Designing a minibinder against a cyanobacterial MerR-type protein

The target is an HTH merR-type domain-containing protein from Cyanophyceae.

Target sequence: MVCDDNIIYTQKSLAQRYGITISALQQWYPYAGIVKPKKRGGYFDLDAVQTADFFYVATKIRRLTRYEYLERVIPSGGLDEFMRQTNGLSLYDFLTKYISEDEKQDPIVKSVIRRIERYETHQQSSSNFANYT

Starting binder sequence: SVEELSKKELMALYKILAQMFQKAKGDPELSEALRELMDALMREMREGEPLDMEEFIEQLKEVYRSFSEEDKEVFREYARESGLYEKLREVFEQ

Folding the sequences together gives this model.
Amino acid sequence: MVCDDNIIYTQKSLAQRYGITISALQQWYPYAGIVKPKKRGGYFDLDAVQTADFFYVATKIRRLTRYEYLERVIPSGGLDEFMRQTNGLSLYDFLTKYISEDEKQDPIVKSVIRRIERYETHQQSSSNFANYT
Amino acid sequence: SVEELSKKELMALYKILAQMFQKAKGDPELSEALRELMDALMREMREGEPLDMEEFIEQLKEVYRSFSEEDKEVFREYARESGLYEKLREVFEQ
């Protein structure tokens, strides 16, 4: 299971989700705007896990540097908004139409695609998508 | 009255504000205020446009006042961890 609203992550299990060390994950926090758990051994908020997923996609799939993410993506309001402004392309279209087949099989990419699809289905009447990217 | 920040300190503050900006999603007024502060820091760091430090601190004070008590503590903790607490004391102890 790549991402589930009921899954709770510690630093250890979140690092395992991305296949990296805890030390490597900790280096993401100040660049991605990830709020670390308040207590040692504590759990991330869902928003922090979602932020980490988008940082992963931004750096591993879109191949932005962590500096580009910090300096350009965050102030734009998120990865989807950044891509619309710079590439004229939604994050959804990028992930479904423009990445390699191997990248489409990445569990994190699949999780992000499913979250976008759920958001769009849920929000057909109105609302701002930017909060999910 | 406020000491100037080194480039390392400017980047550290930018990172703190970026984390607060992520927490401020859903509050458009606070988000816009944070973005303006972040933009000012980036202009000095990348384009050499000096901050008006007095104006910057006054704007940061207004932003800080609008944080919840929980977010104020988070901001103070980040400032301590980054070695910025003393230079931002005027903000925290207003």

Nothing here is measured: all structures and outcomes are computed predictions.

The first variant puts D39I into helix 2 of the starting binder and is a far poorer predicted binder. Asp39 has no consistent contact with the target, yet with isoleucine there the complex can no longer be modelled reliably. The contacts don't explain this, though a β-branched, hydrophobic residue may be a poor fit at this spot on the helix. The starting design remains the baseline.

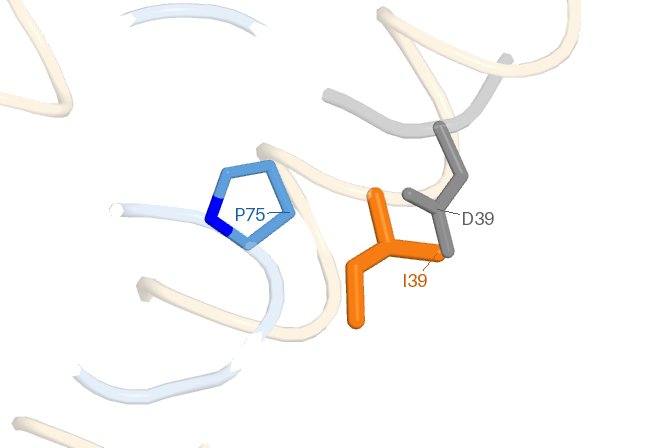
D39I near target Pro75, with the old side chain in gray, the new one in orange and the target in blue. In every panel, a dashed line is a polar contact in that particular model; some don't hold up in repeat predictions, and the text doesn't count them.

Q22N, in helix 1, underperforms the baseline in silico. Binder Gln22 hydrogen bonds to the backbone of target Ala32 and rests against Gly33. Asparagine keeps the amide but is one methylene shorter, so it may struggle to reach in this background. The variant's placement is too uncertain to check that, and Gln22 stays.

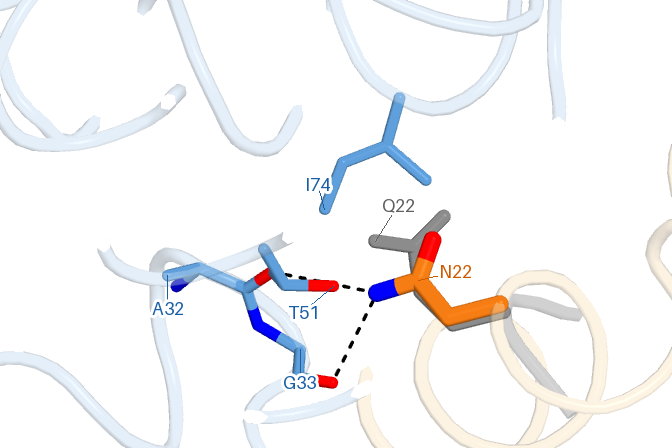
Q22N with target Ala32, Gly33, Thr51 and Ile74.

M42N, in helix 2, is predicted to be strongly deleterious. Binder Met42 lies against target Glu71, whereas the asparagine variant finds no well-defined binding mode. A long, flexible side chain can lean on the aliphatic stem of a glutamate, and a short polar one probably cannot do so from here.

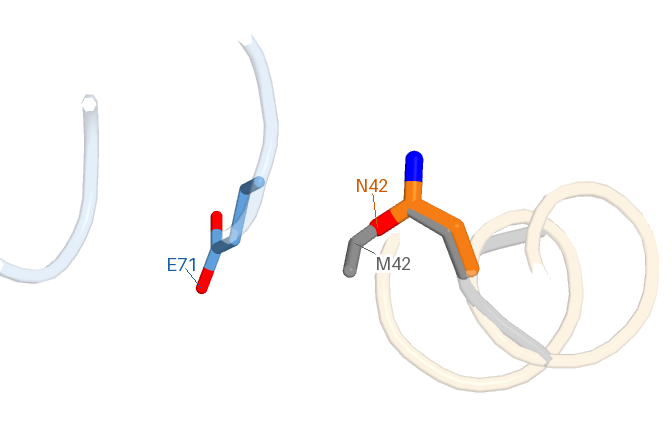
M42N, laid onto the earlier design's pose, beside target Glu71.

With S31R, also in helix 2, the modelled interaction gets stronger. Binder Ser31 has no regular partner on the target, while arginine extends far enough to brush target Gly77, in a loop, and Asn131. The added reach may help, although such light contacts are a thin explanation. S31R becomes the baseline.

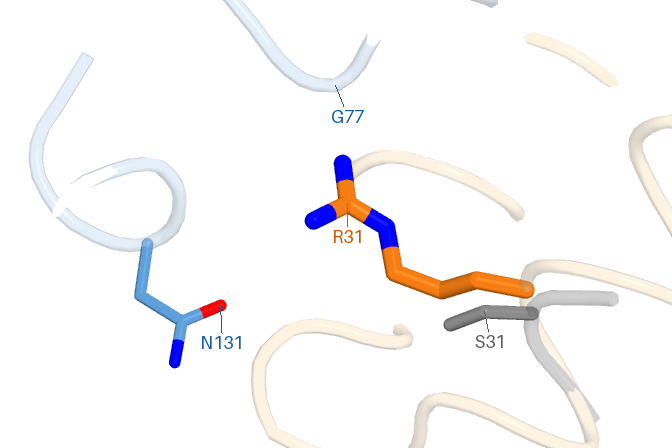
S31R with target Gly77 and Asn131.

R31K, at the same position, underperforms that baseline in silico by a wide margin. Lysine trades arginine's glancing contacts with target Gly77 and Asn131 for a hydrogen bond to Asn131, which hardly accounts for the drop. Both residues are cationic, so positive charge alone seems insufficient, and the broad guanidinium group may matter. Arg31 is kept.

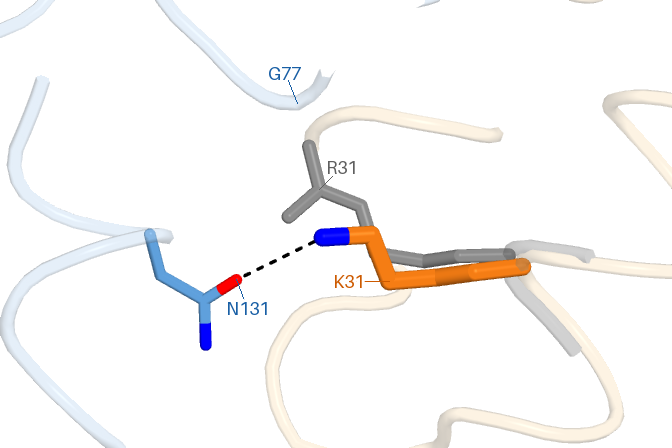
R31K with target Gly77 and Asn131.

Q22N, now tried on the baseline carrying Arg31, is predicted to be neutral. Like glutamine, binder Asn22 hydrogen bonds to the backbone of target Ala32 and sits against Gly33, and it adds a bond to the Gly33 backbone. The shorter amide can therefore reach, but it brings no clear gain and is not adopted. The same mutation underperforms in the starting design, so its predicted effect depends on the background.

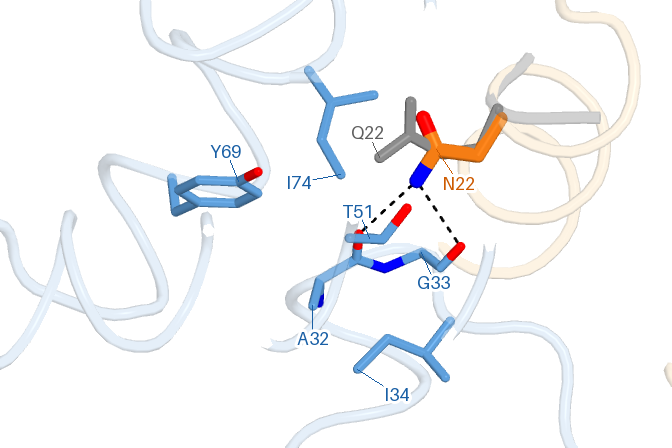
Q22N among target Ala32, Gly33, Ile34, Thr51, Tyr69 and Ile74.

R46N, in helix 2, is predicted to destabilize the complex. Binder Arg46 forms a salt bridge with target Glu71, which the shorter, uncharged asparagine only grazes. Binder Tyr14 also loses its packing against that glutamate. One reading is that Arg46 both complements the charge and holds Glu71 where the tyrosine can meet it.

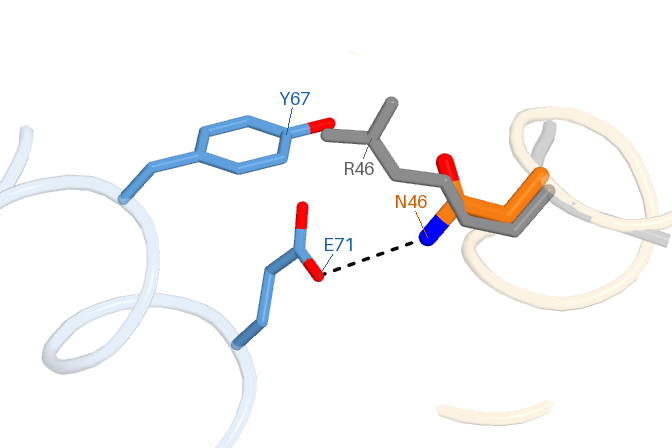
R46N with target Tyr67 and Glu71.

Q22R/K25R, in helix 1 and the loop after it, gives a poorer predicted binder. Binder Arg22 keeps glutamine's contacts with target Ala32 and Gly33, adds packing against Thr51 and Ile74, and hydrogen bonds to Thr51. Binder Arg25 still touches target Asn131 but lacks lysine's hydrogen bond to its backbone. Elsewhere, binder Lys15 and Lys23 come away from target Pro30 and Val35, respectively, and binder Glu81 loses its salt bridge to target Lys36. The local gains may come at the cost of the wider fit, but neither mutation can be blamed alone.

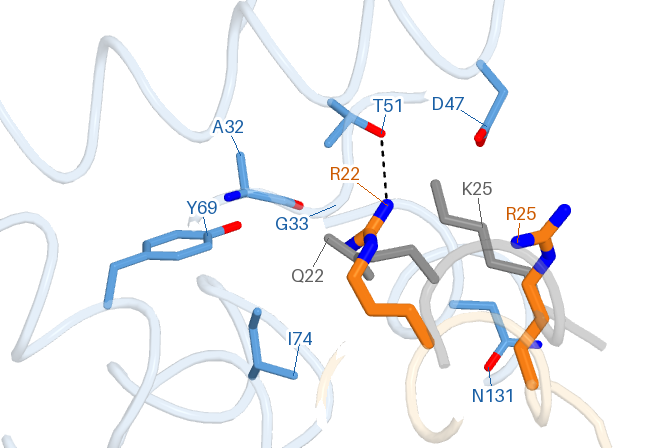
Q22R/K25R with target residues including Ala32, Gly33, Thr51, Ile74 and Asn131.

With Y14L, in helix 1, the modelled interaction gets much weaker. Binder Tyr14 hydrogen bonds to the backbone of target Leu70 and packs against both Leu70 and Glu71. Leucine is hydrophobic but offers neither the flat ring nor the hydroxyl, which plausibly explains why the variant has no dependable position on the target.

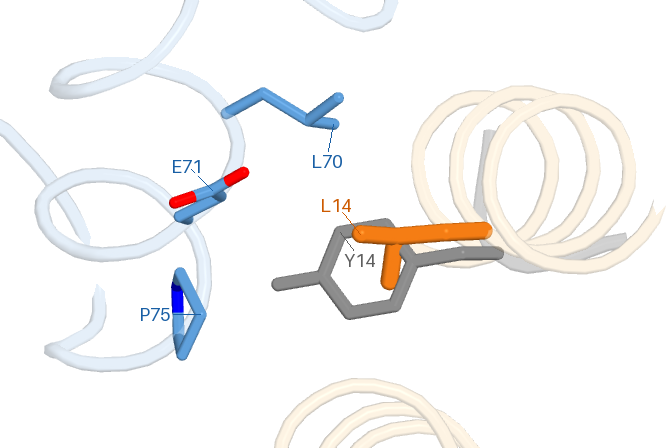
Y14L with target Leu70, Glu71 and Pro75.

Y14S/M42F is predicted to destabilize the complex severely. Binder Tyr14 and Met42 both lie against target Glu71 in the baseline, and no trustworthy arrangement emerges once they are replaced. Serine is probably too short to reproduce tyrosine's bond to target Leu70. A ring at binder position 42 does not rescue the variant, though its own effect cannot be separated out.

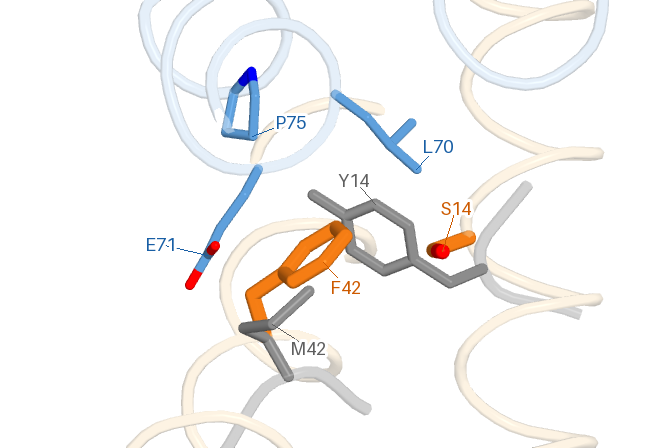
Y14S/M42F with target Leu70, Glu71 and Pro75.

M42R outperforms the baseline in silico. Where binder Met42 packs against target Glu71, arginine makes only light contact in this model. The contact of binder Lys15 with target Pro30 and the salt bridge from binder Glu81 to target Lys36 also disappear, so the contacts alone don't explain the gain. Arginine keeps the length that asparagine lacks and brings positive charge near the glutamate, which may be favorable even without a modelled salt bridge. The baseline now carries S31R/M42R.

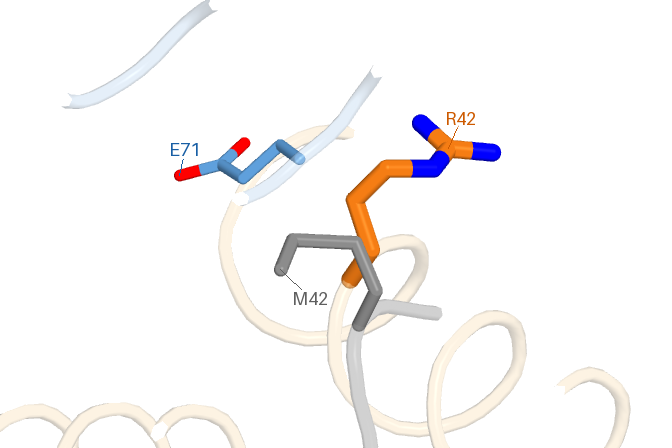
M42R beside target Glu71.

Y14I is a much poorer predicted binder than this new baseline. Tyrosine's hydrogen bond to target Leu70 and its packing against Leu70 and Glu71 give way to a complex too uncertain to interpret. As with leucine, aliphatic bulk appears to be no substitute for a ring tipped with a hydrogen bond donor.

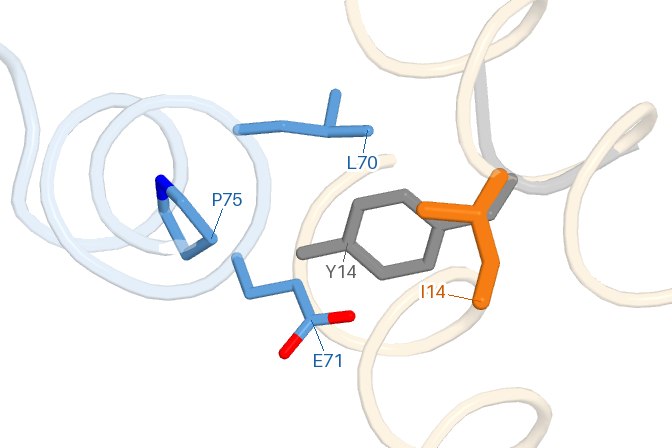
Y14I with target Leu70, Glu71 and Pro75.

R35K/R46L, a pair in helix 2, is predicted to be highly deleterious. In the baseline, binder Arg35 hydrogen bonds to the backbone of target Pro75, and binder Arg46 pairs with target Glu71. The variant does not dock convincingly. Leucine cannot form a salt bridge, and lysine is a shorter donor with different geometry, so either mutation or both could be responsible.

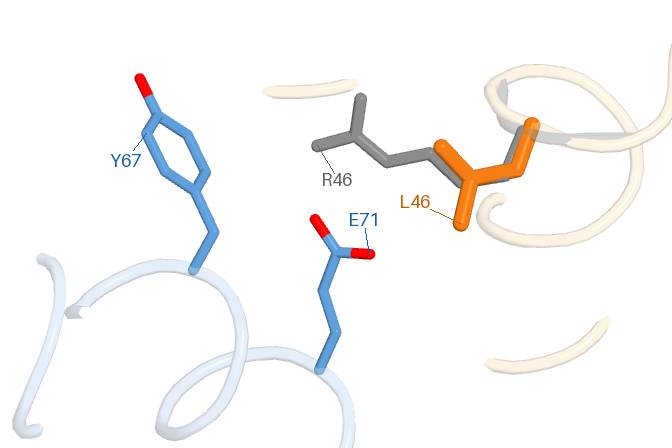
R46L, laid onto the earlier design's pose, with target Tyr67 and Glu71.

M11L/K15M, in helix 1, is predicted to stabilize the complex. Binder Met11 rests on target Tyr67, whereas Leu11 lightly touches target Tyr31, Tyr67 and Leu70. Binder Met15 gives up lysine's hydrogen bond to target Tyr31, keeps the packing against Tyr31 and Leu70, and regains contact with Pro30. This patch of the target is largely nonpolar, so an uncharged chain of similar length may suit it better than lysine. Neither mutation is tested alone, so the credit belongs to the pair, and both join the baseline.

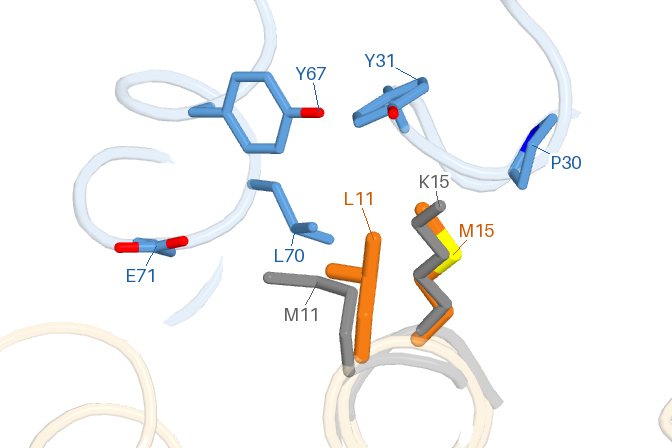
M11L/K15M with target Pro30, Tyr31, Tyr67, Leu70 and Glu71.

M38L/M45K, in helix 2, greatly underperforms in silico. Binder Met38 sits against target Pro75 and binder Met45 skims target Glu71, while the variant has no reliable bound geometry. Branched leucine may fit the proline less well, or lysine may disturb packing that methionine supports. Whatever the cause, another positive charge near Glu71 is not enough to carry this pair.

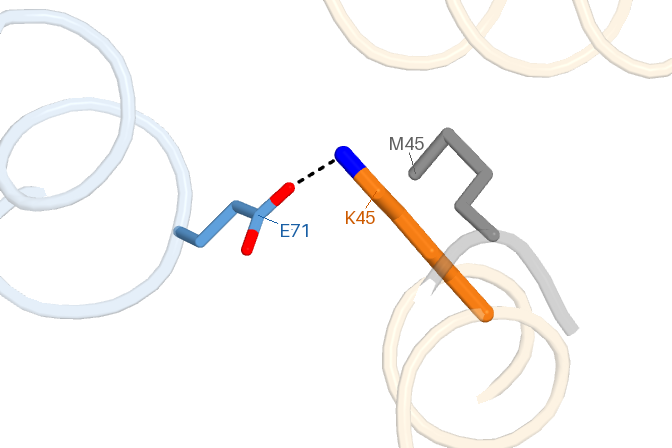
M45K beside target Glu71.

With Y14S on its own, the modelled interaction gets far weaker. The binder can no longer be placed with any certainty, so nothing identifiable replaces tyrosine's contacts with target Leu70 and Glu71. Serine is thus damaging without M42F, which suggests that the hydroxyl needs the ring to carry it out to the target backbone.

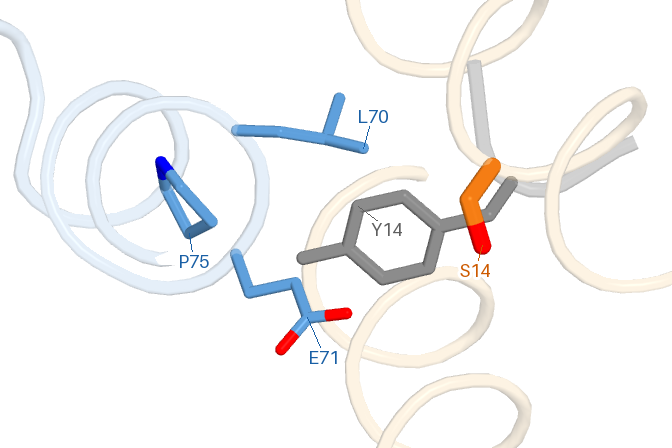
Y14S with target Leu70, Glu71 and Pro75.

Y14P/M45F is predicted to be strongly deleterious. It replaces binder Tyr14, which engages target Leu70 and Glu71, and binder Met45, which just reaches Glu71, and it yields no credible complex. Proline removes the ring and hydroxyl and, lacking a backbone NH, may also distort helix 1. The other results at position 14 suggest that losing tyrosine would suffice, leaving the effect of M45F unknown.

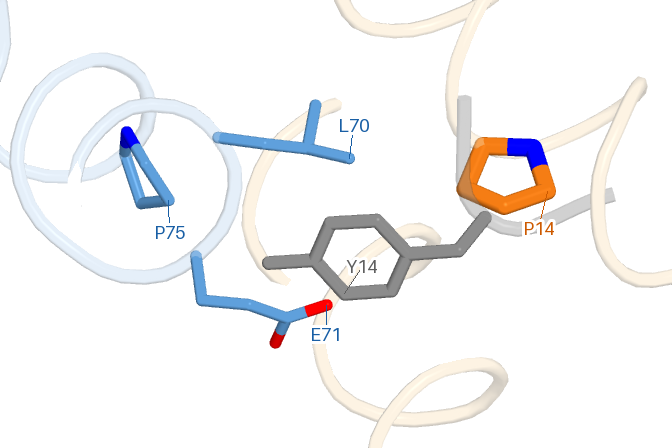
Y14P with target Leu70, Glu71 and Pro75.

The best design overall carries M11L/K15M/S31R/M42R. It is a far better predicted binder than the starting design, and its interface is modelled with confidence.

Final binder sequence: SVEELSKKELLALYMILAQMFQKAKGDPELREALRELMDALRREMREGEPLDMEEFIEQLKEVYRSFSEEDKEVFREYARESGLYEKLREVFEQ

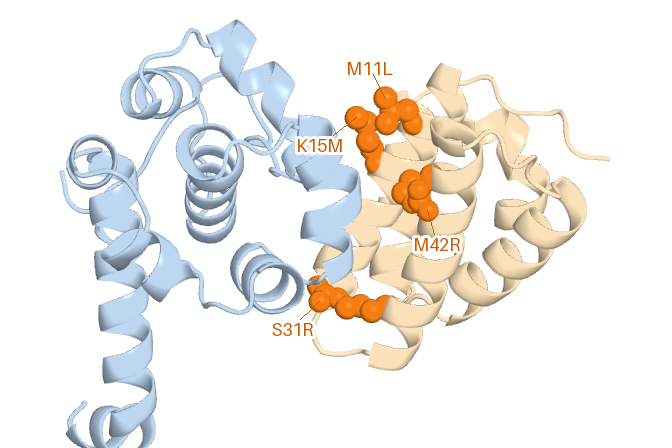
The whole final complex, with the target in pale blue, the binder in pale orange and the side chains that differ from the start as orange spheres.

The predictions favor a binder whose first two helices cover target Leu70, Glu71, Ile74 and Pro75, along with the stretch from Pro30 to Gly33. The clearest preference is for tyrosine at binder position 14, where it packs against the target helix and hydrogen bonds to its backbone. Target Glu71 is best served by long, positively charged side chains, with binder Arg46 making the salt bridge and Arg42 lying against the glutamate in the final model. The patch of target Pro30, Tyr31 and Leu70 favors the nonpolar binder pair Leu11 and Met15, and arginine is the best of the residues tried at binder position 31.

Around these, binder Ala18, Phe21 and Met38 provide nonpolar cover for target Ile74 and Pro75, and binder Gln19 rests on target Gly33, though none is tested individually. Binder Gln22 and Arg35 supply hydrogen bonds to the target backbone, with asparagine at position 22 being neutral at best.

The predictions argue against replacing binder Tyr14, shortening positions 42 or 46 to asparagine, and placing lysine at 31 or isoleucine at 39. They also disfavor the pairs Q22R/K25R, R35K/R46L and M38L/M45K. Against this target, a conservative swap or an extra hydrogen bond is no assurance of a better predicted binder.